# Shaping a nanobody against a C-methyltransferase domain-containing protein

The starting design is a 120-residue nanobody directed at a C-methyltransferase domain-containing protein from Candidatus Melainabacteria. None of these binders has been made or assayed, so every structure and binding effect is a prediction.

Target sequence: MYKTKEEILDYLRKTGFQKRLDKLIKKYKGQKVIIYGGGGIFFETILENYDLSGFNIIGLSDIRFKDNEEYKGFKTFAPASIKAQNPDVVLIATLESAIIEDYFEDELFPEHGKFKYEPFVQTSFIELIKALF

Starting nanobody: QVQLQESGGGLVQAGGSLRLSCAASGSKISNLMMGWYRQAPGKEREQVAGIIGRYKTYYADSVKGRFTISRDNDTVYLQMNSLKPEDTAVYYCAAVQFDINRGIFTESYWGQGTQVTVSS

A model of the two together, with the target as the first chain:
Amino acid sequence: MYKTKEEILDYLRKTGFQKRLDKLIKKYKGQKVIIYGGGGIFFETILENYDLSGFNIIGLSDIRFKDNEEYKGFKTFAPASIKAQNPDVVLIATLESAIIEDYFEDELFPEHGKFKYEPFVQTSFIELIKALF
Amino acid sequence: QVQLQESGGGLVQAGGSLRLSCAASGSKISNLMMGWYRQAPGKEREQVAGIIGRYKTYYADSVKGRFTISRDNDTVYLQMNSLKPEDTAVYYCAAVQFDINRGIFTESYWGQGTQVTVSS
């Protein structure tokens, strides 16, 4: 159930993550990117197996991060500080972004302001249900 | 550890309606991907409907326009309208835990099932 790096990597390959990655790099060329979920195994697997150098990643955010620390060579930000960094987009690096999107819309945005976000990994809801059950 | 309890099954005539409920305990329902599955005699278990987060839903083609999945804080519902004899099955509630700190799905849980019988 996508708990190990091996399972996650297999999922990324089966769902064509390289094509998604190429599209996102082209879409956000030269723009400021923050990765949400940057402290998680899903992002770690991406970082270890895919070339992200085409992005201008200004930092990582995660529910567990504090401002202006470092993780895996990237500056970190608490979720409350994301808006202040004025990112052009926040890419959500989780298997499914819907719950994170709800957290942004319901918890974060009312207090700290809105920012643009998009799933880093895109998958069919049908395929997700089949893989998890 | 999440526990799921289905209710609302029964016998209904074709064209009728039933509302299934699945009460979840042991986790916030907002941290679950939940769905309804069904299994008819002699057939494989099949997906009926699913919900993740507050608004993202899925329906099998065979039930689109007739069934509606919804939720409140601790319960997921399946409103089944215009029921047909081929909807006869044991309906199962299922959930998968989302670990917001790790950004992944972890444990899965199944209810005991509730029988729905649609007579012609």
């Amino acid at each position: 159930m996508y708990k190990t790096k091996e399972e996650i990597l297999d999922y990324l390959r089966k769902t064509g993550f390289q094509k998604r990655l190429d599209k996102l790099i082209k879409k956000y060329k030269g723009q400021k990117v923050i990765i949400y979920g940057g402290g998680g195994i899903f992002f770690e697997t991406i970082l270890e197996n895919y070339d992200l150098s085409g992005f201008n990643i200004i930092g990582l955010s995660d529910i567990r991060f504090k401002d202006n620390e470092e993780y895996k060579g990237f500056k970190t930000f608490a979720p409350a500080s994301i808006k202040a960094q004025n990112p052009d987009v926040v890419l959500i690096a989780t298997l499914e972004s819907a719950i994170i999107e709800d957290y942004f819309e319901d918890e974060l945005f009312p207090e700290h302001g809105k920012f643009k976000y998009e799933p880093f990994v895109q998958t069919s809801f049908i395929e997700l249900i089949k893989a998890l059950f | 550890q999440v526990q799921l309890q289905e209710s609302g099954g029964g016998l209904v005539q074709a064209g009728g309606s039933l509302r299934l409920s699945c009460a979840a305990s042991g986790s916030k329902i907002s941290n679950l991907m939940m769905g309804w599955y069904r299994q008819a005699p002699g057939k494989e278990r099949e997906q009926v409907a699913g919900i993740i987060g507050r608004y993202k839903t899925y329906y099998a083609d065979s039930v689109k326009g007739r069934f509606t999945i919804s939720r409140d804080n601790d319960t997921v519902y399946l409103q089944m309208n215009s029921l047909k004899p081929e909807d006869t099955a044991v309906y199962y509630c299922a959930a998968v835990q989302f670990d917001i700190n790790r950004g992944i799905f972890t444990e899965s849980y199944w209810g005991q099932g509730t029988q729905v019988t649609v007579s012609s």

Residues are numbered sequentially along each chain, without an antibody numbering scheme.

The nanobody's CDR3 loop lays Phe98 against target Thr94, Ile99 and Ile100, and Phe105 against target Leu95, Glu96, Leu128 and Leu132. Between them, binder Asn101 and Gly103 hydrogen-bond to target Arg64 and Leu95, respectively. In CDR2, Arg54 forms a salt bridge with target Asp106, and Lys56 forms one with target Glu96. Framework residues Tyr37 and Trp110 meet target Phe133.

## Ile51Met

Ile51Met is predicted to be tolerated, with no real gain over the start. This CDR2 isoleucine has no consistent contact with the target, and methionine only grazes target Phe125. Binder Met33 and Lys56 also pick up that ring, to no evident benefit, and Ile51 stays.

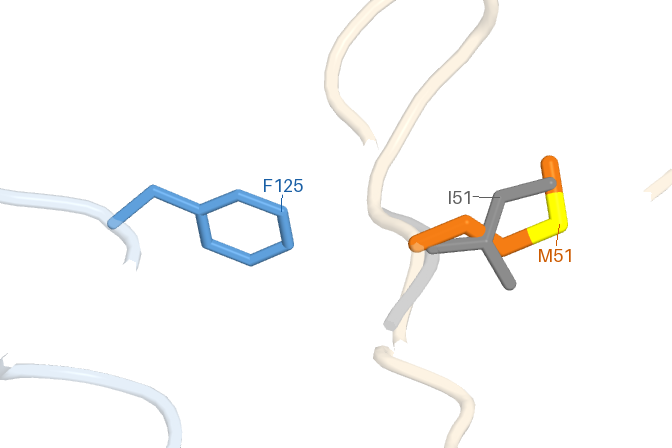
Ile51Met near target Phe125, with the old side chain in gray, the new one in orange and target residues in blue. These views use one predicted model apiece and draw its polar contacts as dashes; the text follows the consensus of the predictions, so the two can differ.

## Tyr55Trp

With Tyr55Trp, the prediction is essentially unchanged. Either ring at this CDR2 position merely brushes target Asp102, so the larger one probably finds little extra surface to cover. The starting design remains the reference.

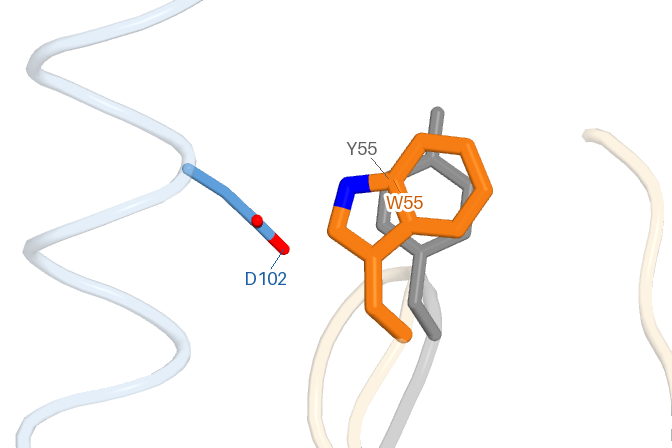
Tyr55Trp beside target Asp102.

## Glu107Asn

Glu107Asn, in the binder's CDR3, comes out level with the start and is not kept. Both side chains lie at the fringe of target Met1 and Lys3. Glutamate makes no salt bridge with that lysine, which may be why its charge is dispensable.

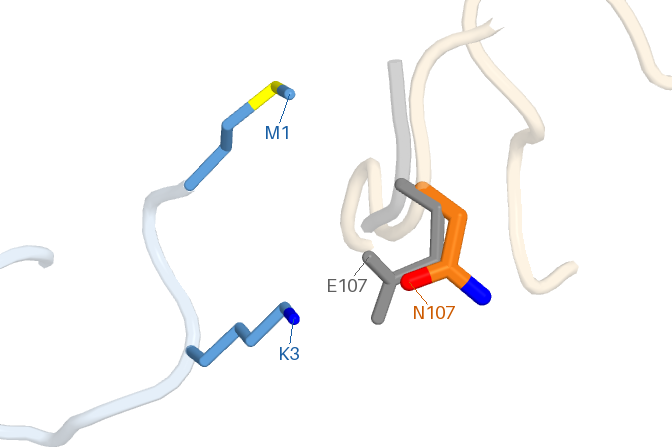
Binder Glu107Asn with target Met1 and Lys3.

## Leu32Trp/Ile52Phe

Leu32Trp/Ile52Phe comes out behind in the prediction. In CDR1, tryptophan gives up leucine's faint contact with target Ile99. In CDR2, phenylalanine keeps isoleucine's contacts with target Glu96, Ala98 and Ile99 and adds Phe125, but binder Phe98 loses target Ile100. The added bulk may disturb neighboring packing, though neither substitution can be singled out. Both are dropped.

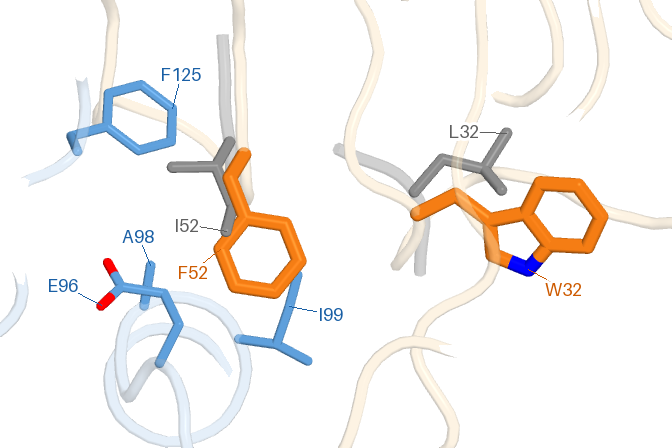
Leu32Trp and Ile52Phe with target Glu96, Ala98, Ile99 and Phe125.

## Lys56Arg

The CDR2 substitution Lys56Arg is predicted to be tolerated, without improving on the start. Arginine preserves the salt bridge to target Glu96 and the packing against Ala98, while adding a bridge to Glu101 and a hydrogen bond to Ser97. Polar bonds must repay the cost of displacing water, which could explain why they bring no net gain. Lysine stays.

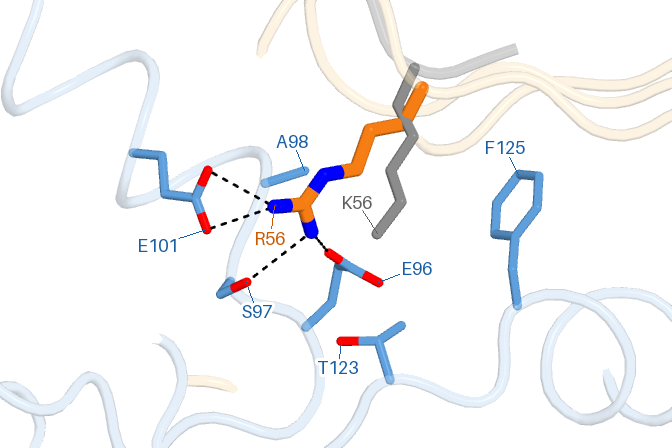
Lys56Arg among target residues including Glu96, Ser97, Ala98 and Glu101.

## Gly53Ile/Tyr58Ile

Gly53Ile/Tyr58Ile is predicted to be severely damaging and is discarded. Originally, CDR2's Gly53 sits just off target Ile99 and Asp102, while Tyr58 rests on target Phe125. The variant cannot be placed reliably, so its contacts are unknown. Crowding at position 53 and loss of the aromatic ring at 58 are both plausible causes.

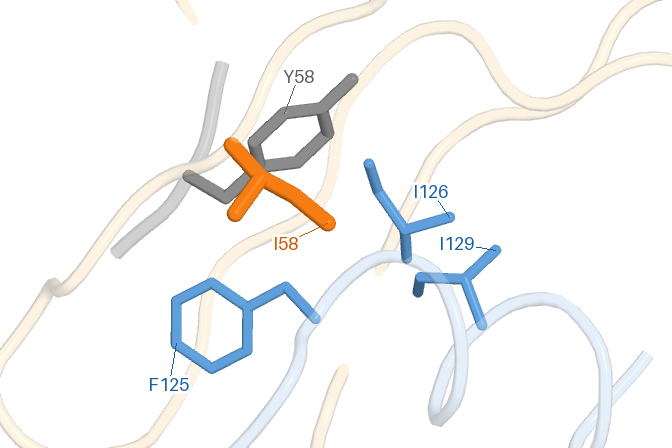
The Tyr58Ile site with target Phe125, Ile126 and Ile129.

## Ile51Phe/Gly53Pro

Ile51Phe/Gly53Pro falls far behind the start in the prediction, with no trustworthy binding arrangement. Proline restricts a backbone that glycine leaves flexible, so it may distort CDR2 beside target Ile99 and Asp102. Phenylalanine at 51, where isoleucine makes no lasting target contact, could instead upset the nanobody's own packing. Neither is retained.

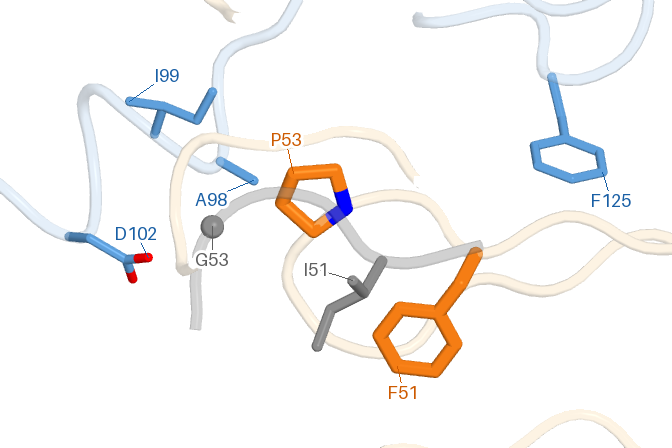
Ile51Phe and Gly53Pro with target Ala98, Ile99, Asp102 and Phe125.

## Phe98His/Phe105Asn

For Phe98His/Phe105Asn, the predicted effect is very damaging, and the pair is set aside. The original CDR3 rings cover hydrophobic target residues, including Leu95, Ile99, Ile100 and Leu132. With smaller, polar replacements, no dependable complex emerges. This suggests that at least one ring is an anchor.

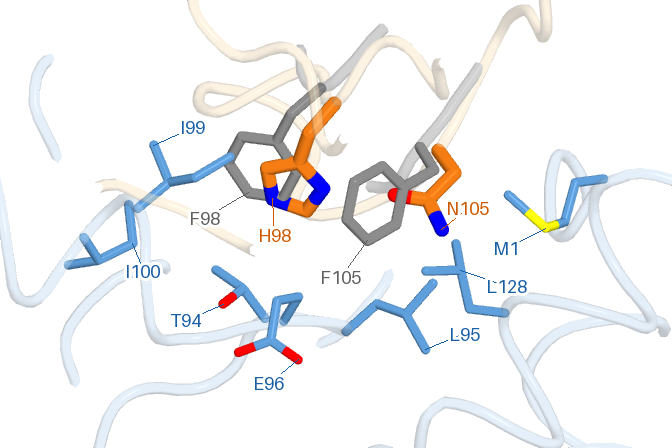
Phe98His and Phe105Asn with target residues including Leu95, Ile99, Ile100 and Leu128.

## Arg102Ala

Arg102Ala is predicted to be advantageous and becomes the best design so far. The CDR3 arginine only skims target Lys3, Gly40 and Ile41. With alanine, the binder's backbone hydrogen-bonds to the backbone of Ile41, and binder Lys56 gains target Phe125. Removing a long, positive side chain near a lysine may let the loop settle closer.

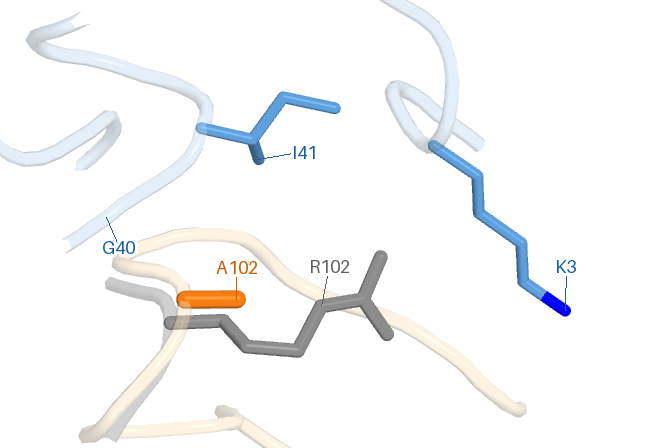
Arg102Ala beside target Lys3, Gly40 and Ile41.

## Arg54Lys/Val96Ala

Added to the Ala102 design, Arg54Lys/Val96Ala comes out ahead in the prediction, and both are carried forward. Lysine in CDR2 retains arginine's salt bridge to target Asp106, along with its packing and backbone hydrogen bond to Asp102. Alanine in CDR3 keeps target Leu132 but lets go of Phe133 in this model. Nearby packing shifts, with binder Tyr37 gaining target Ile129, but the contacts do not clearly explain the improvement.

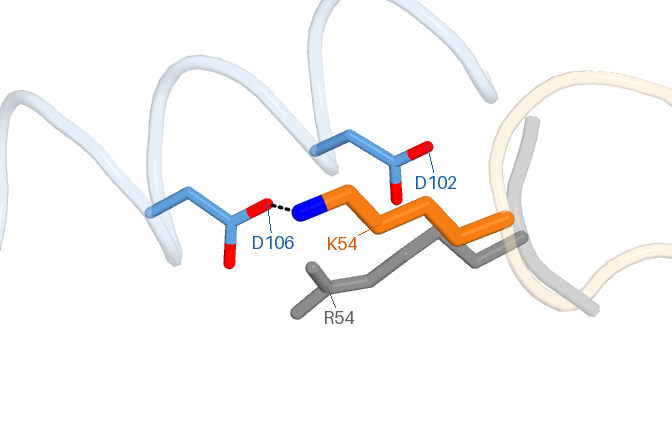
Arg54Lys with target Asp102 and Asp106.

## Ile52Val/Tyr58Met/Ile100Met/Asn101Gly

Ile52Val/Tyr58Met/Ile100Met/Asn101Gly is predicted to be advantageous over the best design so far, and all four are kept. In CDR2, Val52 holds target Glu96 and trades Ala98 for Ile99 and Phe125, while Met58 takes over tyrosine's contact with Phe125. In CDR3, Met100 still meets target Ile100 and extends to Tyr103. Gly101 loses packing against target Arg64 but preserves the backbone hydrogen bond, which needs no side chain. Better hydrophobic fit is a reasonable inference, although the credit belongs to the group.

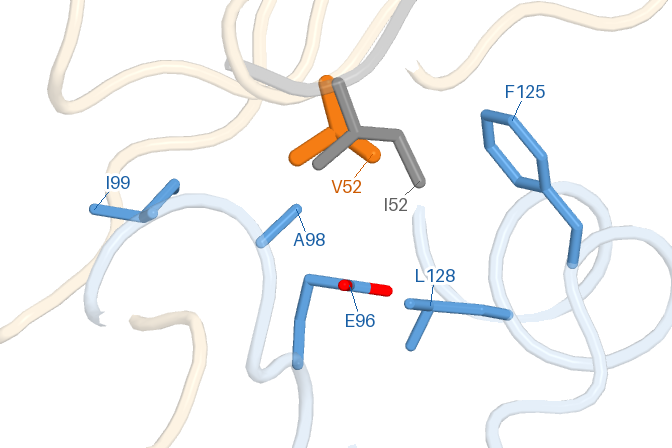
Ile52Val with target Glu96, Ala98, Ile99, Phe125 and Leu128.

## Phe98Arg

Phe98Arg lands far behind the best design so far in the prediction. Arginine hydrogen-bonds to the backbone of target Glu96 and packs against Glu96 and Ile99, but abandons Thr94 and Ile100. Further along CDR3, Ala102 loses its backbone bonds to target Ile41 and Phe42. The phenyl ring apparently both covers a hydrophobic patch and helps seat the loop, and it stays.

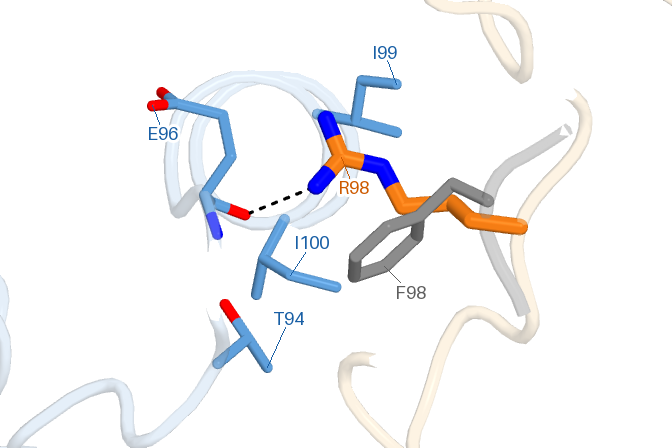
Phe98Arg with target Thr94, Glu96, Ile99 and Ile100.

## Asn31Arg

In CDR1, Asn31Arg comes out ahead in the prediction and joins the best design so far. Asparagine hardly reaches target Ile99, whereas the longer, positive arginine forms a salt bridge with target Glu107. That pairing probably drives the gain. Elsewhere, binder Met58 picks up target Ile126, and Ala102 loses its bond to target Phe42.

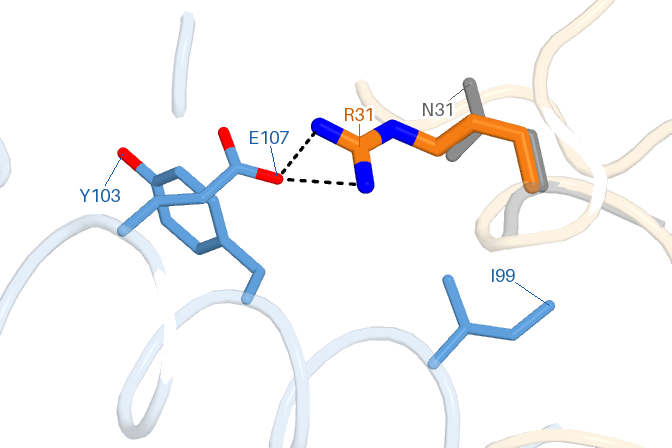
Asn31Arg with target Ile99, Tyr103 and Glu107.

## Arg31His/Gly101Asp

Arg31His/Gly101Asp is predicted to be damaging, so the Arg31 design stands. Histidine forfeits the bridge to target Glu107 and only grazes Ile99. Aspartate keeps the backbone bond to target Arg64 and packs against it, but brings negative charge close to target Asp62. Binder Ala102 also loses its bond to target Ile41. The missing bridge, the repulsion or both could be responsible.

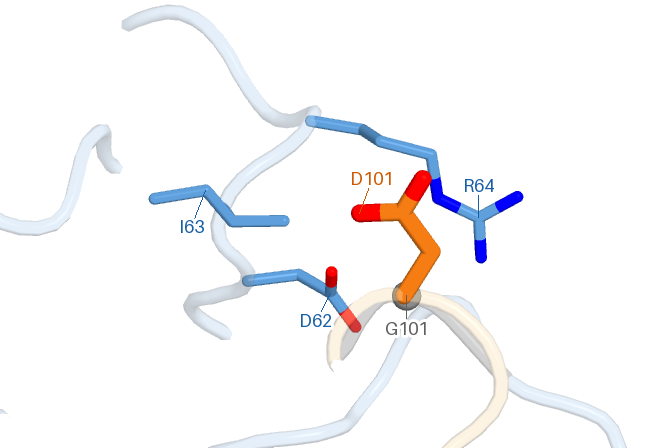
Gly101Asp with target Asp62, Ile63 and Arg64.

## Arg31Pro/Gly53Ala/Thr106Val/Glu107Tyr

The prediction puts Arg31Pro/Gly53Ala/Thr106Val/Glu107Tyr far behind, and none is adopted. Proline removes the bridge to target Glu107, and Ala53 presses against target Ala98, which glycine scarcely meets. In CDR3, Val106 loses the backbone hydrogen bond that threonine makes to target Lys3, while Tyr107 only brushes target Met1. Lost polar bonds and crowding may both contribute.

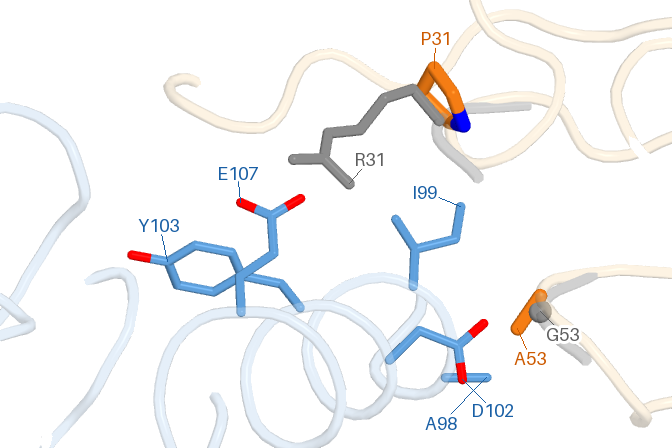
Arg31Pro and Gly53Ala with target Ala98, Ile99, Asp102, Tyr103 and Glu107.

## The resulting nanobody

The best design overall carries Asn31Arg/Ile52Val/Arg54Lys/Tyr58Met/Val96Ala/Ile100Met/Asn101Gly/Arg102Ala. It comes out far ahead of the start in the prediction, with a confidently modelled interface.

Final nanobody: QVQLQESGGGLVQAGGSLRLSCAASGSKISRLMMGWYRQAPGKEREQVAGIVGKYKTMYADSVKGRFTISRDNDTVYLQMNSLKPEDTAVYYCAAAQFDMGAGIFTESYWGQGTQVTVSS

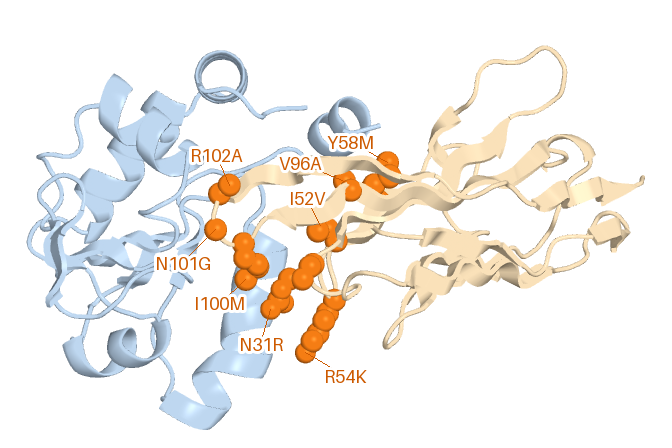
The final complex, with the target in pale blue, the binder in pale orange and side chains that differ from the start as orange spheres.

## What this target wants

The predictions favor a hydrophobic center. Binder Phe98, against target Ile99 and Ile100, has the clearest support. Phe105 covers target Leu95 and Leu132, though it is never changed alone. Binder Met33, Val52 and Met58 supply nonpolar packing around target Phe125, while Tyr37 and Trp110 meet Phe133.

Around that center, the models favor positive side chains facing acids: binder Arg31 to target Glu107, Lys54 to target Asp106, and lysine or arginine at 56 to target Glu96. They also favor small residues at binder positions 101 to 103, whose backbone bonds to target Arg64, Ile41 and Leu95.

The predictions argue against arginine at binder positions 98 and 102. More tentatively, because the evidence comes from combined substitutions, they discourage replacing Gly53, enlarging positions 32 and 52 together, making Phe105 polar, or placing an acid near target Asp62.